Mutating a minibinder against the flagellar protein FliL

The binder covers a surface of FliL from Chromatiales where a β-sheet meets a helix. A strand of the target offers backbone hydrogen bonds, with sheet side chains on one side and the helix face on the other. The 63-residue minibinder pairs its second strand with this one and reaches onto both flanks.

Target sequence: MIESVSHVSLNLFRHCPVRICALLCAISMAQPATAEAEAPPAQAVYESLGPDFTVNLKGSSHYVRVGVQVSTKNPDTVEEIKTHQAALRHAMVLLFSEQTYKGLSKSTQQHKLRLQALDAAISALDEVKANSELTGLYFTRFVME

Starting binder: QRERYIDLPLEDGTILMGTEEDPEYLLNWAKENYEGFTEKDVEYARKNRRVTYEDFIDDYFPQ

Modelled complex:
Amino acid sequence: MIESVSHVSLNLFRHCPVRICALLCAISMAQPATAEAEAPPAQAVYESLGPDFTVNLKGSSHYVRVGVQVSTKNPDTVEEIKTHQAALRHAMVLLFSEQTYKGLSKSTQQHKLRLQALDAAISALDEVKANSELTGLYFTRFVME
Amino acid sequence: QRERYIDLPLEDGTILMGTEEDPEYLLNWAKENYEGFTEKDVEYARKNRRVTYEDFIDDYFPQ
Repeated sequence: MIESVSHVSLNLFRHCPVRICALLCAISMAQPATAEAEAPPAQAVYESLGPDFTVNLKGSSHYVRVGVQVSTKNPDTVEEIKTHQAALRHAMVLLFSEQTYKGLSKSTQQHKLRLQALDAAISALDEVKANSELTGLYFTRFVME
Repeated sequence: QRERYIDLPLEDGTILMGTEEDPEYLLNWAKENYEGFTEKDVEYARKNRRVTYEDFIDDYFPQ
């Protein structure tokens, strides 16, 4: 009958391991540089698509002036935007030249154009087999004259 | 989830356009890049800010 010796040993054993584990956890939280040296959270980067566009609208003497910026959280896409400015600008000109003055008279139509411009920018990068992870497209100027 | 789209109209008739996530980016960019853009222009844009919902865009302009 040696059950009482087992109970005392278990009690001491449980207290000692918990305290040692807590101290080891504190030492581990002193953070091996490799495990805790994470890159900063990705932040959006905004890139201009060059000078403002001036494009004649279809079926009228009106034109549109548009400033365009795109955003991404992927640094590879940032470099692709810079590298492929001409392809991106060409896609914008083609898209804007298809529009009519009447077809852009309302804010909802203008935002549809902005979303179509985002899709056109993504497609232009895809066509050159570039990283195309864009998070947004913005008009820094939109005016019809 | 339904996105909200932002217009920031300026006194000269131009519009800054984007999403509700980034309205301050557009205004800050304009302060740094538009000649003569002041806090009066920022206040005007905020006062005249317009919101458009994504579902109105899709429903209104089917192809």

All structures and outcomes here are computed, and none has been confirmed by experiment. Each design is made from the best one so far, the parent, and compared with it.

1. Asp22Lys reverses the charge of a binder loop residue that hydrogen-bonds to target Tyr46 and Tyr138 and rests against the latter. The design is predicted to bind much more weakly. It has no reliable placement on the target, perhaps because lysine cannot accept hydrogen bonds from tyrosine hydroxyls as aspartate can.

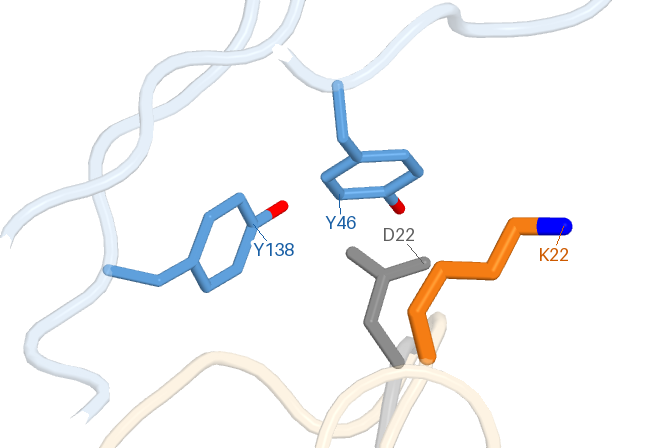
Asp22Lys beside target Tyr46 and Tyr138, with the old side chain gray, the new one orange and target residues blue. Each close-up shows one of several predicted models, with close polar atoms joined by dashes; the description keeps to bonds found in a majority of the models.

2. Binder Tyr34 hydrogen-bonds to the backbone of target Thr140 and lies against Arg141. Tyr34Trp is expected to reduce affinity sharply. The new contacts are uncertain, but the bulkier indole probably cannot put a donor where the tyrosine hydroxyl sits.

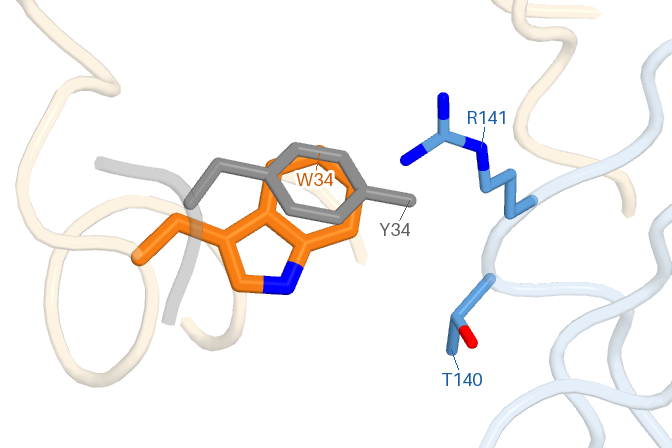
Tyr34Trp with target Thr140 and Arg141.

3. Gly18Trp/Tyr25Met changes a strand glycine that grazes target His111, Arg114 and Tyr138, and a helix tyrosine that contacts target Tyr46 and hydrogen-bonds to Gln69. Predicted binding is far weaker, with no dependable pose. Tryptophan may crowd the paired strand, while methionine gives up the hydroxyl; either could be responsible.

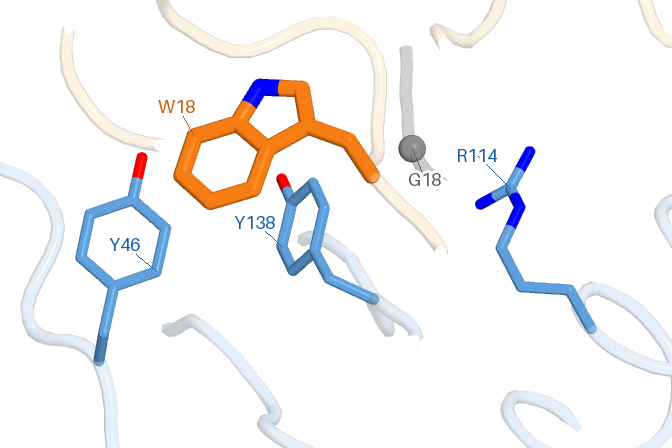
Gly18Trp laid onto the parent's pose, near target Tyr46, Arg114 and Tyr138.

4. Gly18Lys/Phe61Thr alters the same glycine and a loop phenylalanine that lies across target Thr108, Gln109 and Lys112, its backbone hydrogen-bonded to Lys112. This pair is predicted to bind much more weakly. The complex is poorly defined, and crowding at position 18 and loss of aromatic cover on the target helix are both plausible causes.

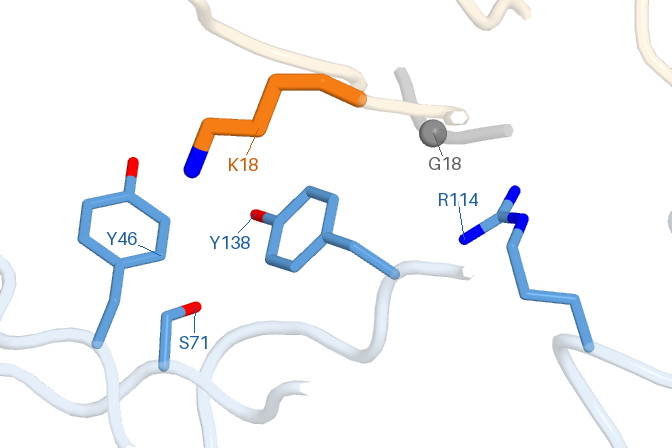
Gly18Lys laid onto the parent's pose, among target Tyr46, Ser71, Arg114 and Tyr138.

5. Thr14Ile/Ile15Leu falls on the binder's pairing strand, where Thr14 hydrogen-bonds to the backbone of target Phe142 and Ile15 pairs with that residue main chain to main chain. A large reduction in affinity is expected. No clear docking emerges; losing the hydroxyl at 14, or the strand-favoring β-branch at 15, may unsettle the pairing.

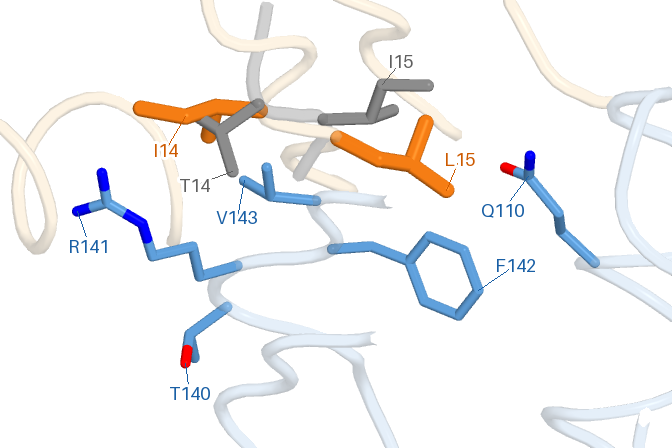
Thr14Ile/Ile15Leu opposite target Gln110 and Thr140 through Val143.

6. Tyr34Phe/Thr52Phe changes the tyrosine bonded to the target's Thr140 backbone and a third-strand threonine that hydrogen-bonds to target Ser107 and touches Thr108. The design is predicted to bind more weakly, and its position on the target is uncertain. Each mutation removes a hydrogen-bonding hydroxyl, so either may contribute.

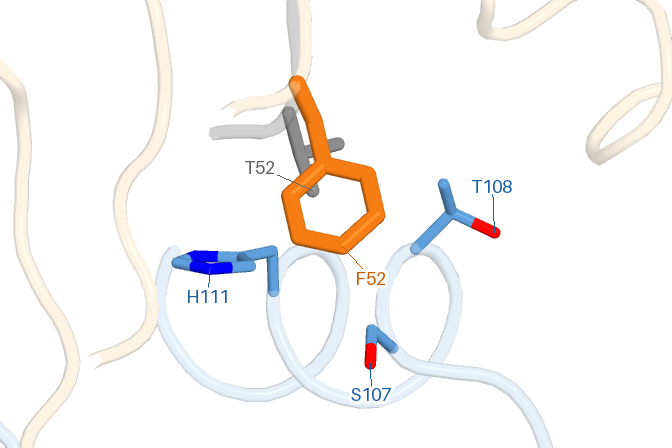
Thr52Phe near target Ser107, Thr108 and His111.

7. Thr14Asp/Tyr34Gln replaces two side chains that hydrogen-bond to the target backbone, at Phe142 and Thr140 respectively. Together they are expected to reduce affinity greatly. Without a trustworthy pose the cause is a guess: aspartate cannot donate to a carbonyl, and glutamine may lack tyrosine's reach.

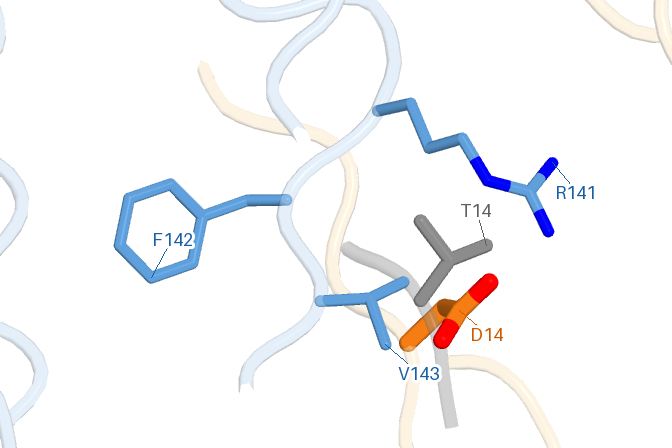
Thr14Asp beside target Arg141, Phe142 and Val143.

8. Thr14Ser/Ile15Thr changes the two strand residues bonded to the backbone of target Phe142. The design is predicted to bind more tightly and becomes the parent. Thr15 keeps the main-chain pairing, while Ser14 rests on target Val143 in place of the old hydrogen bond, and binder Asp22 lets go of target Tyr138. Smaller polar side chains may let the strands settle together, though the contacts alone do not explain the gain.

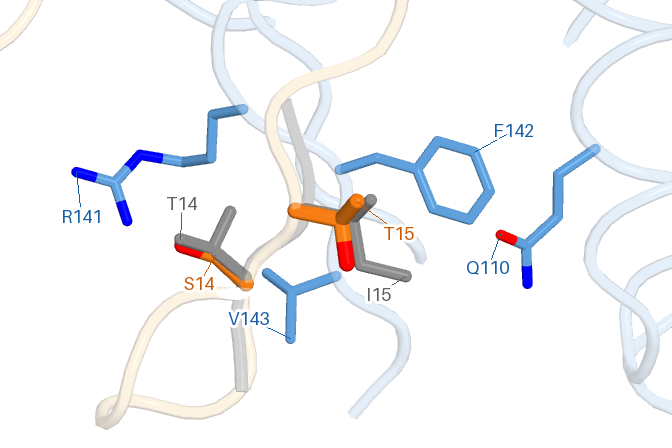
Thr14Ser/Ile15Thr with target Gln110, Arg141, Phe142 and Val143.

9. Ser14Val/Phe61Tyr alters the serine against target Val143 and the ring over target Thr108, Gln109 and Lys112. Weaker binding is predicted, with no well-defined complex. Valine resembles the isoleucine tried earlier in being branched and nonpolar, which may suit position 14 poorly, but the added hydroxyl at 61 could also be at fault.

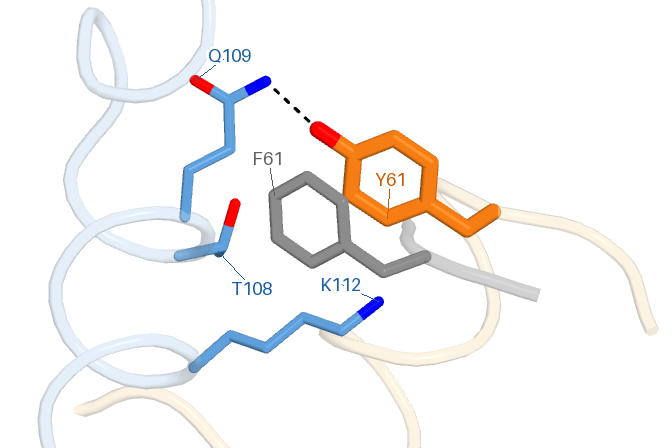
Phe61Tyr near target Thr108, Gln109 and Lys112.

10. In the binder's first strand, Asp7 hydrogen-bonds to target Ser107 and His111. Asp7Thr is expected to enhance affinity greatly, and it is carried forward. Thr7 keeps only the His111 bond, but elsewhere binder Thr15 adds a hydrogen bond to the target's Phe142 backbone, and binder Thr52 and Ile57 pick up packing against target Thr108 and Leu115 respectively. A neutral, strand-favoring residue probably costs less to desolvate and lets the whole binder seat better.

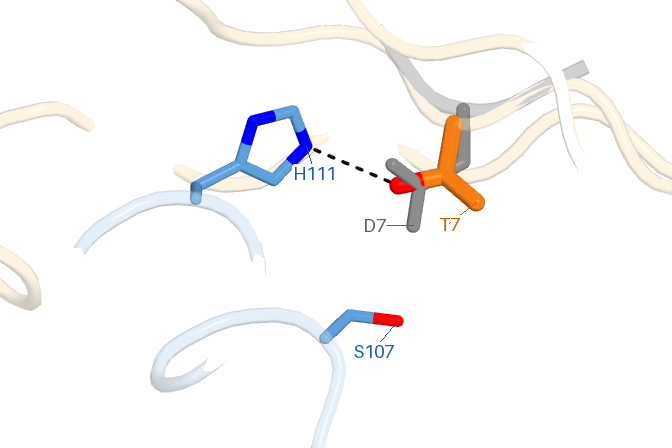
Asp7Thr with target Ser107 and His111.

11. Thr15Ile/Trp29Tyr changes the threonine now doubly bonded to target Phe142 and a helix tryptophan lying on target Gln69 and Thr140. The pair is predicted to bind far more weakly and cannot be placed with confidence. Isoleucine cannot make a side-chain hydrogen bond, but the starting binder docks with it, so the smaller ring at 29 may well contribute.

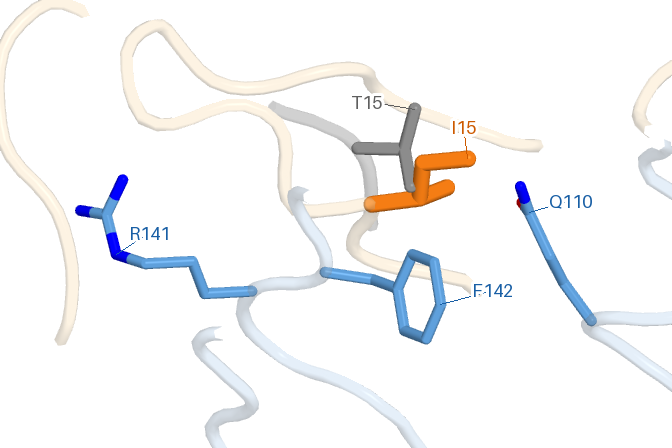
Thr15Ile laid onto the parent's pose, beside target Gln110, Arg141 and Phe142.

12. Tyr34Arg/Arg49Lys replaces the tyrosine at target Thr140 and Arg141, along with a loop arginine that has no lasting target contact. Predicted affinity is essentially unchanged, and the parent stays. Arg34 preserves both the backbone hydrogen bond and the packing, despite the like charge of Arg141, presumably because it too is a long donor with a flat end. Binder Ile57 and Tyr60 lose contact with target Leu115 and Gln116 respectively.

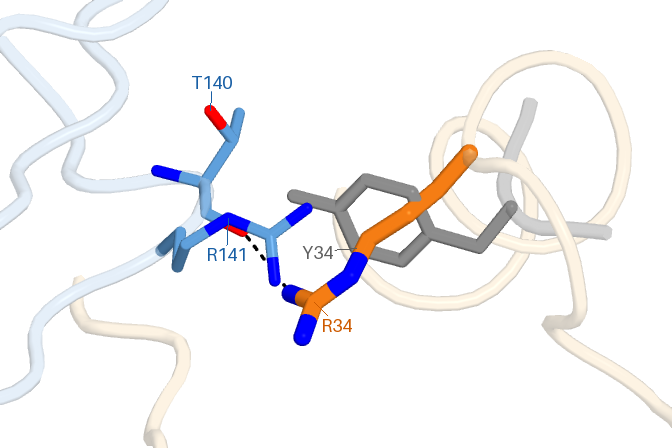
Tyr34Arg beside target Thr140 and Arg141.

13. Gly18Gln/Tyr25Leu returns to the glycine skimming target His111, Arg114 and Tyr138, and the tyrosine engaging target Tyr46 and Gln69. Affinity is expected to fall steeply, and no reliable pose is found. There may be little room for a side chain at 18, although leucine also forfeits the hydrogen bond to Gln69.

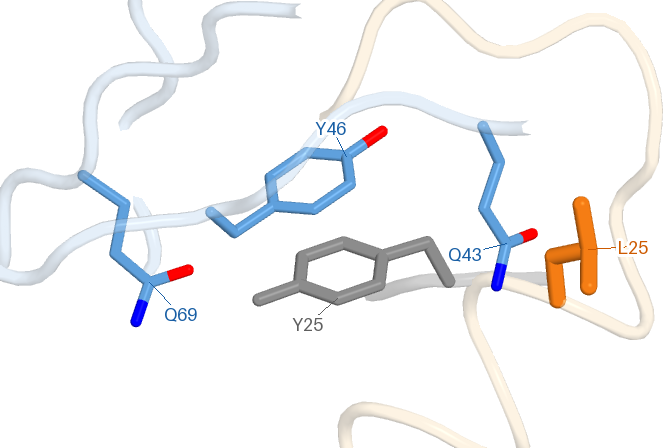
Tyr25Leu near target Gln43, Tyr46 and Gln69.

14. Glu24Asp/Tyr34Arg shortens a helix glutamate with no persistent target contact and again replaces the tyrosine at target Thr140 and Arg141. This design is predicted to bind more tightly, and both mutations pass into the parent. Arg34 makes the same contacts as in design 12, Asp24 makes no steady ones, and binder Tyr60 again leaves target Gln116. The contacts do not explain the gain; since Arg34 also appears in a neutral design, an indirect effect of Asp24 is possible.

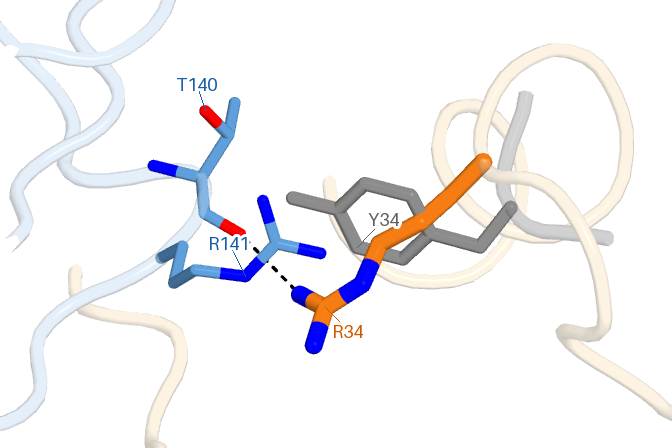
Tyr34Arg with target Thr140 and Arg141.

15. Leu16Phe/Glu21Ala changes a pairing-strand leucine resting on target Thr140 and a loop glutamate that brushes target Lys73 and Tyr138. The design is predicted to bind much more weakly. Phe16 still meets Thr140, while Ala21 has no steady contact. Such small differences hardly explain the loss, though the ring may fit poorly or an attraction to Lys73 may be missed.

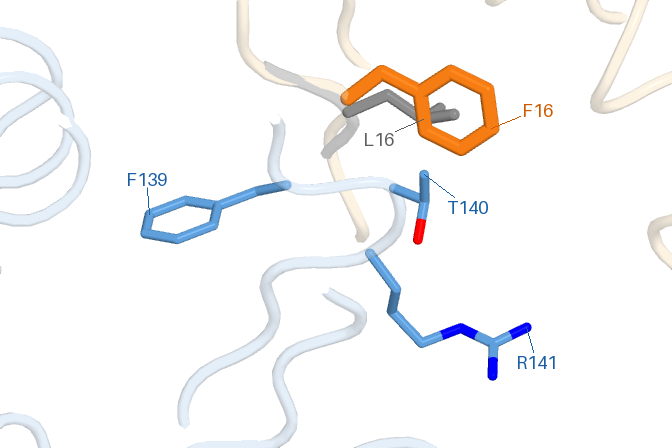
Leu16Phe opposite target Phe139, Thr140 and Arg141.

16. Glu21Leu/Tyr60Asn alters that same glutamate and a tyrosine in the binder's third helix that leans on target Thr108. The mutations are expected to reduce affinity. Leu21 only grazes target Tyr138, and Asn60 has no stable contact. Lost aromatic packing, lost negative charge near target Lys73, or both could account for this.

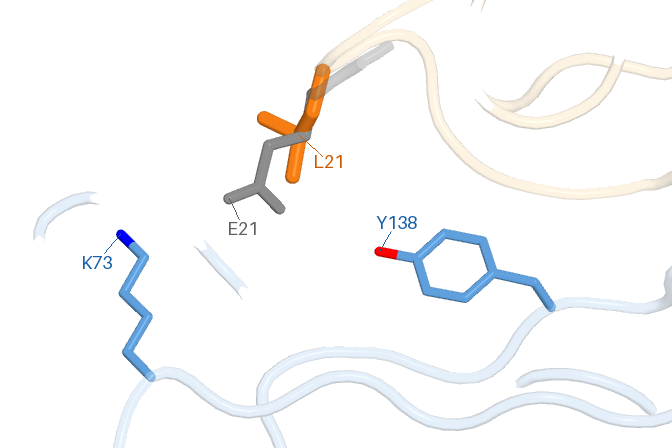
Glu21Leu near target Lys73 and Tyr138.

17. Leu16Asn/Phe56Leu replaces the leucine on target Thr140 and a third-helix phenylalanine against target Thr108. Binding is predicted to be far weaker, and the docking is unresolved. Asparagine is polar and a poor strand former, while leucine is smaller than phenylalanine, so packing may suffer at either site.

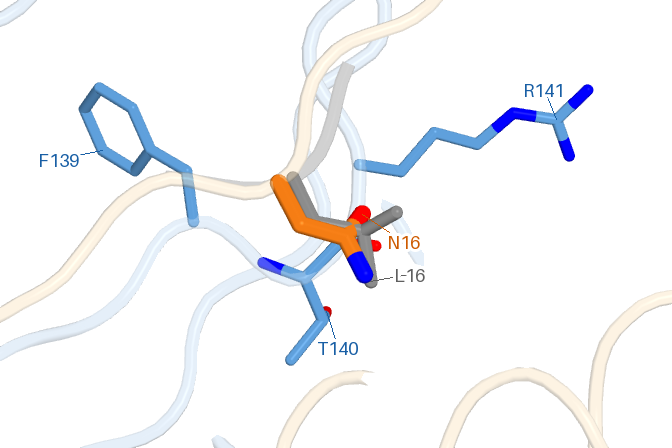
Leu16Asn with target Phe139, Thr140 and Arg141.

18. Glu54Gln neutralizes a third-helix residue that makes no consistent contact with the target. The design is predicted to bind about as tightly as the parent, which is kept. Gln54 also stays off the interface, so this charge probably matters little.

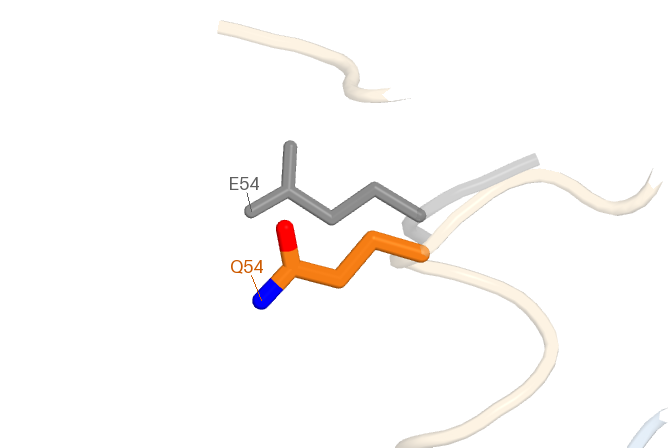
Glu54Gln, with no target residue close enough to draw.

The best binder overall is design 14, which carries Asp7Thr/Thr14Ser/Ile15Thr/Glu24Asp/Tyr34Arg. It is predicted to bind much more tightly than the starting binder, with a confidently modelled interface.

Final binder: QRERYITLPLEDGSTLMGTEEDPDYLLNWAKENREGFTEKDVEYARKNRRVTYEDFIDDYFPQ

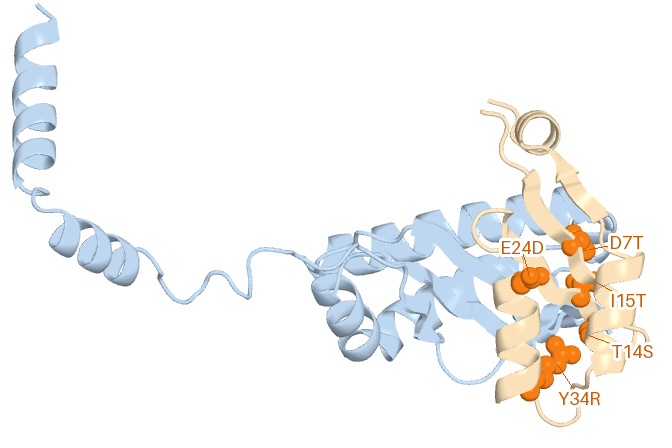
The final complex, with the target pale blue, the binder pale orange and the mutated side chains as orange spheres.

The predictions favor a binder built around strand pairing, with the backbones of binder Thr15 and Met17 bonded to target Phe142 and Phe139. Small hydroxyl-bearing side chains at 14 and 15 do best as a pair. Beside them, Leu16 covers target Thr140, and Met17, never varied, packs against target Gln110, His111, Phe139 and Phe142.

On the helix side, the clearest preference is for neutral threonine over aspartate at binder position 7, facing target His111. Binder Tyr5 covers target His111 and Leu115; binder Thr52, Phe56, Ile57 and Tyr60 surround target Thr108; and binder Phe61 meets target Lys112. On the sheet side, the favored designs keep aromatic Tyr25 and Trp29 around target Gln69, and a long donor at 34, tyrosine or arginine, reaching the target's Thr140 backbone.

The predictions argue directly against lysine at binder position 22 and tryptophan at 34. More tentatively, because these mutations come in pairs, they disfavor adding a side chain at Gly18, putting a nonpolar or acidic residue at 14, replacing Leu16 or Glu21, and shrinking the binder's interface aromatics.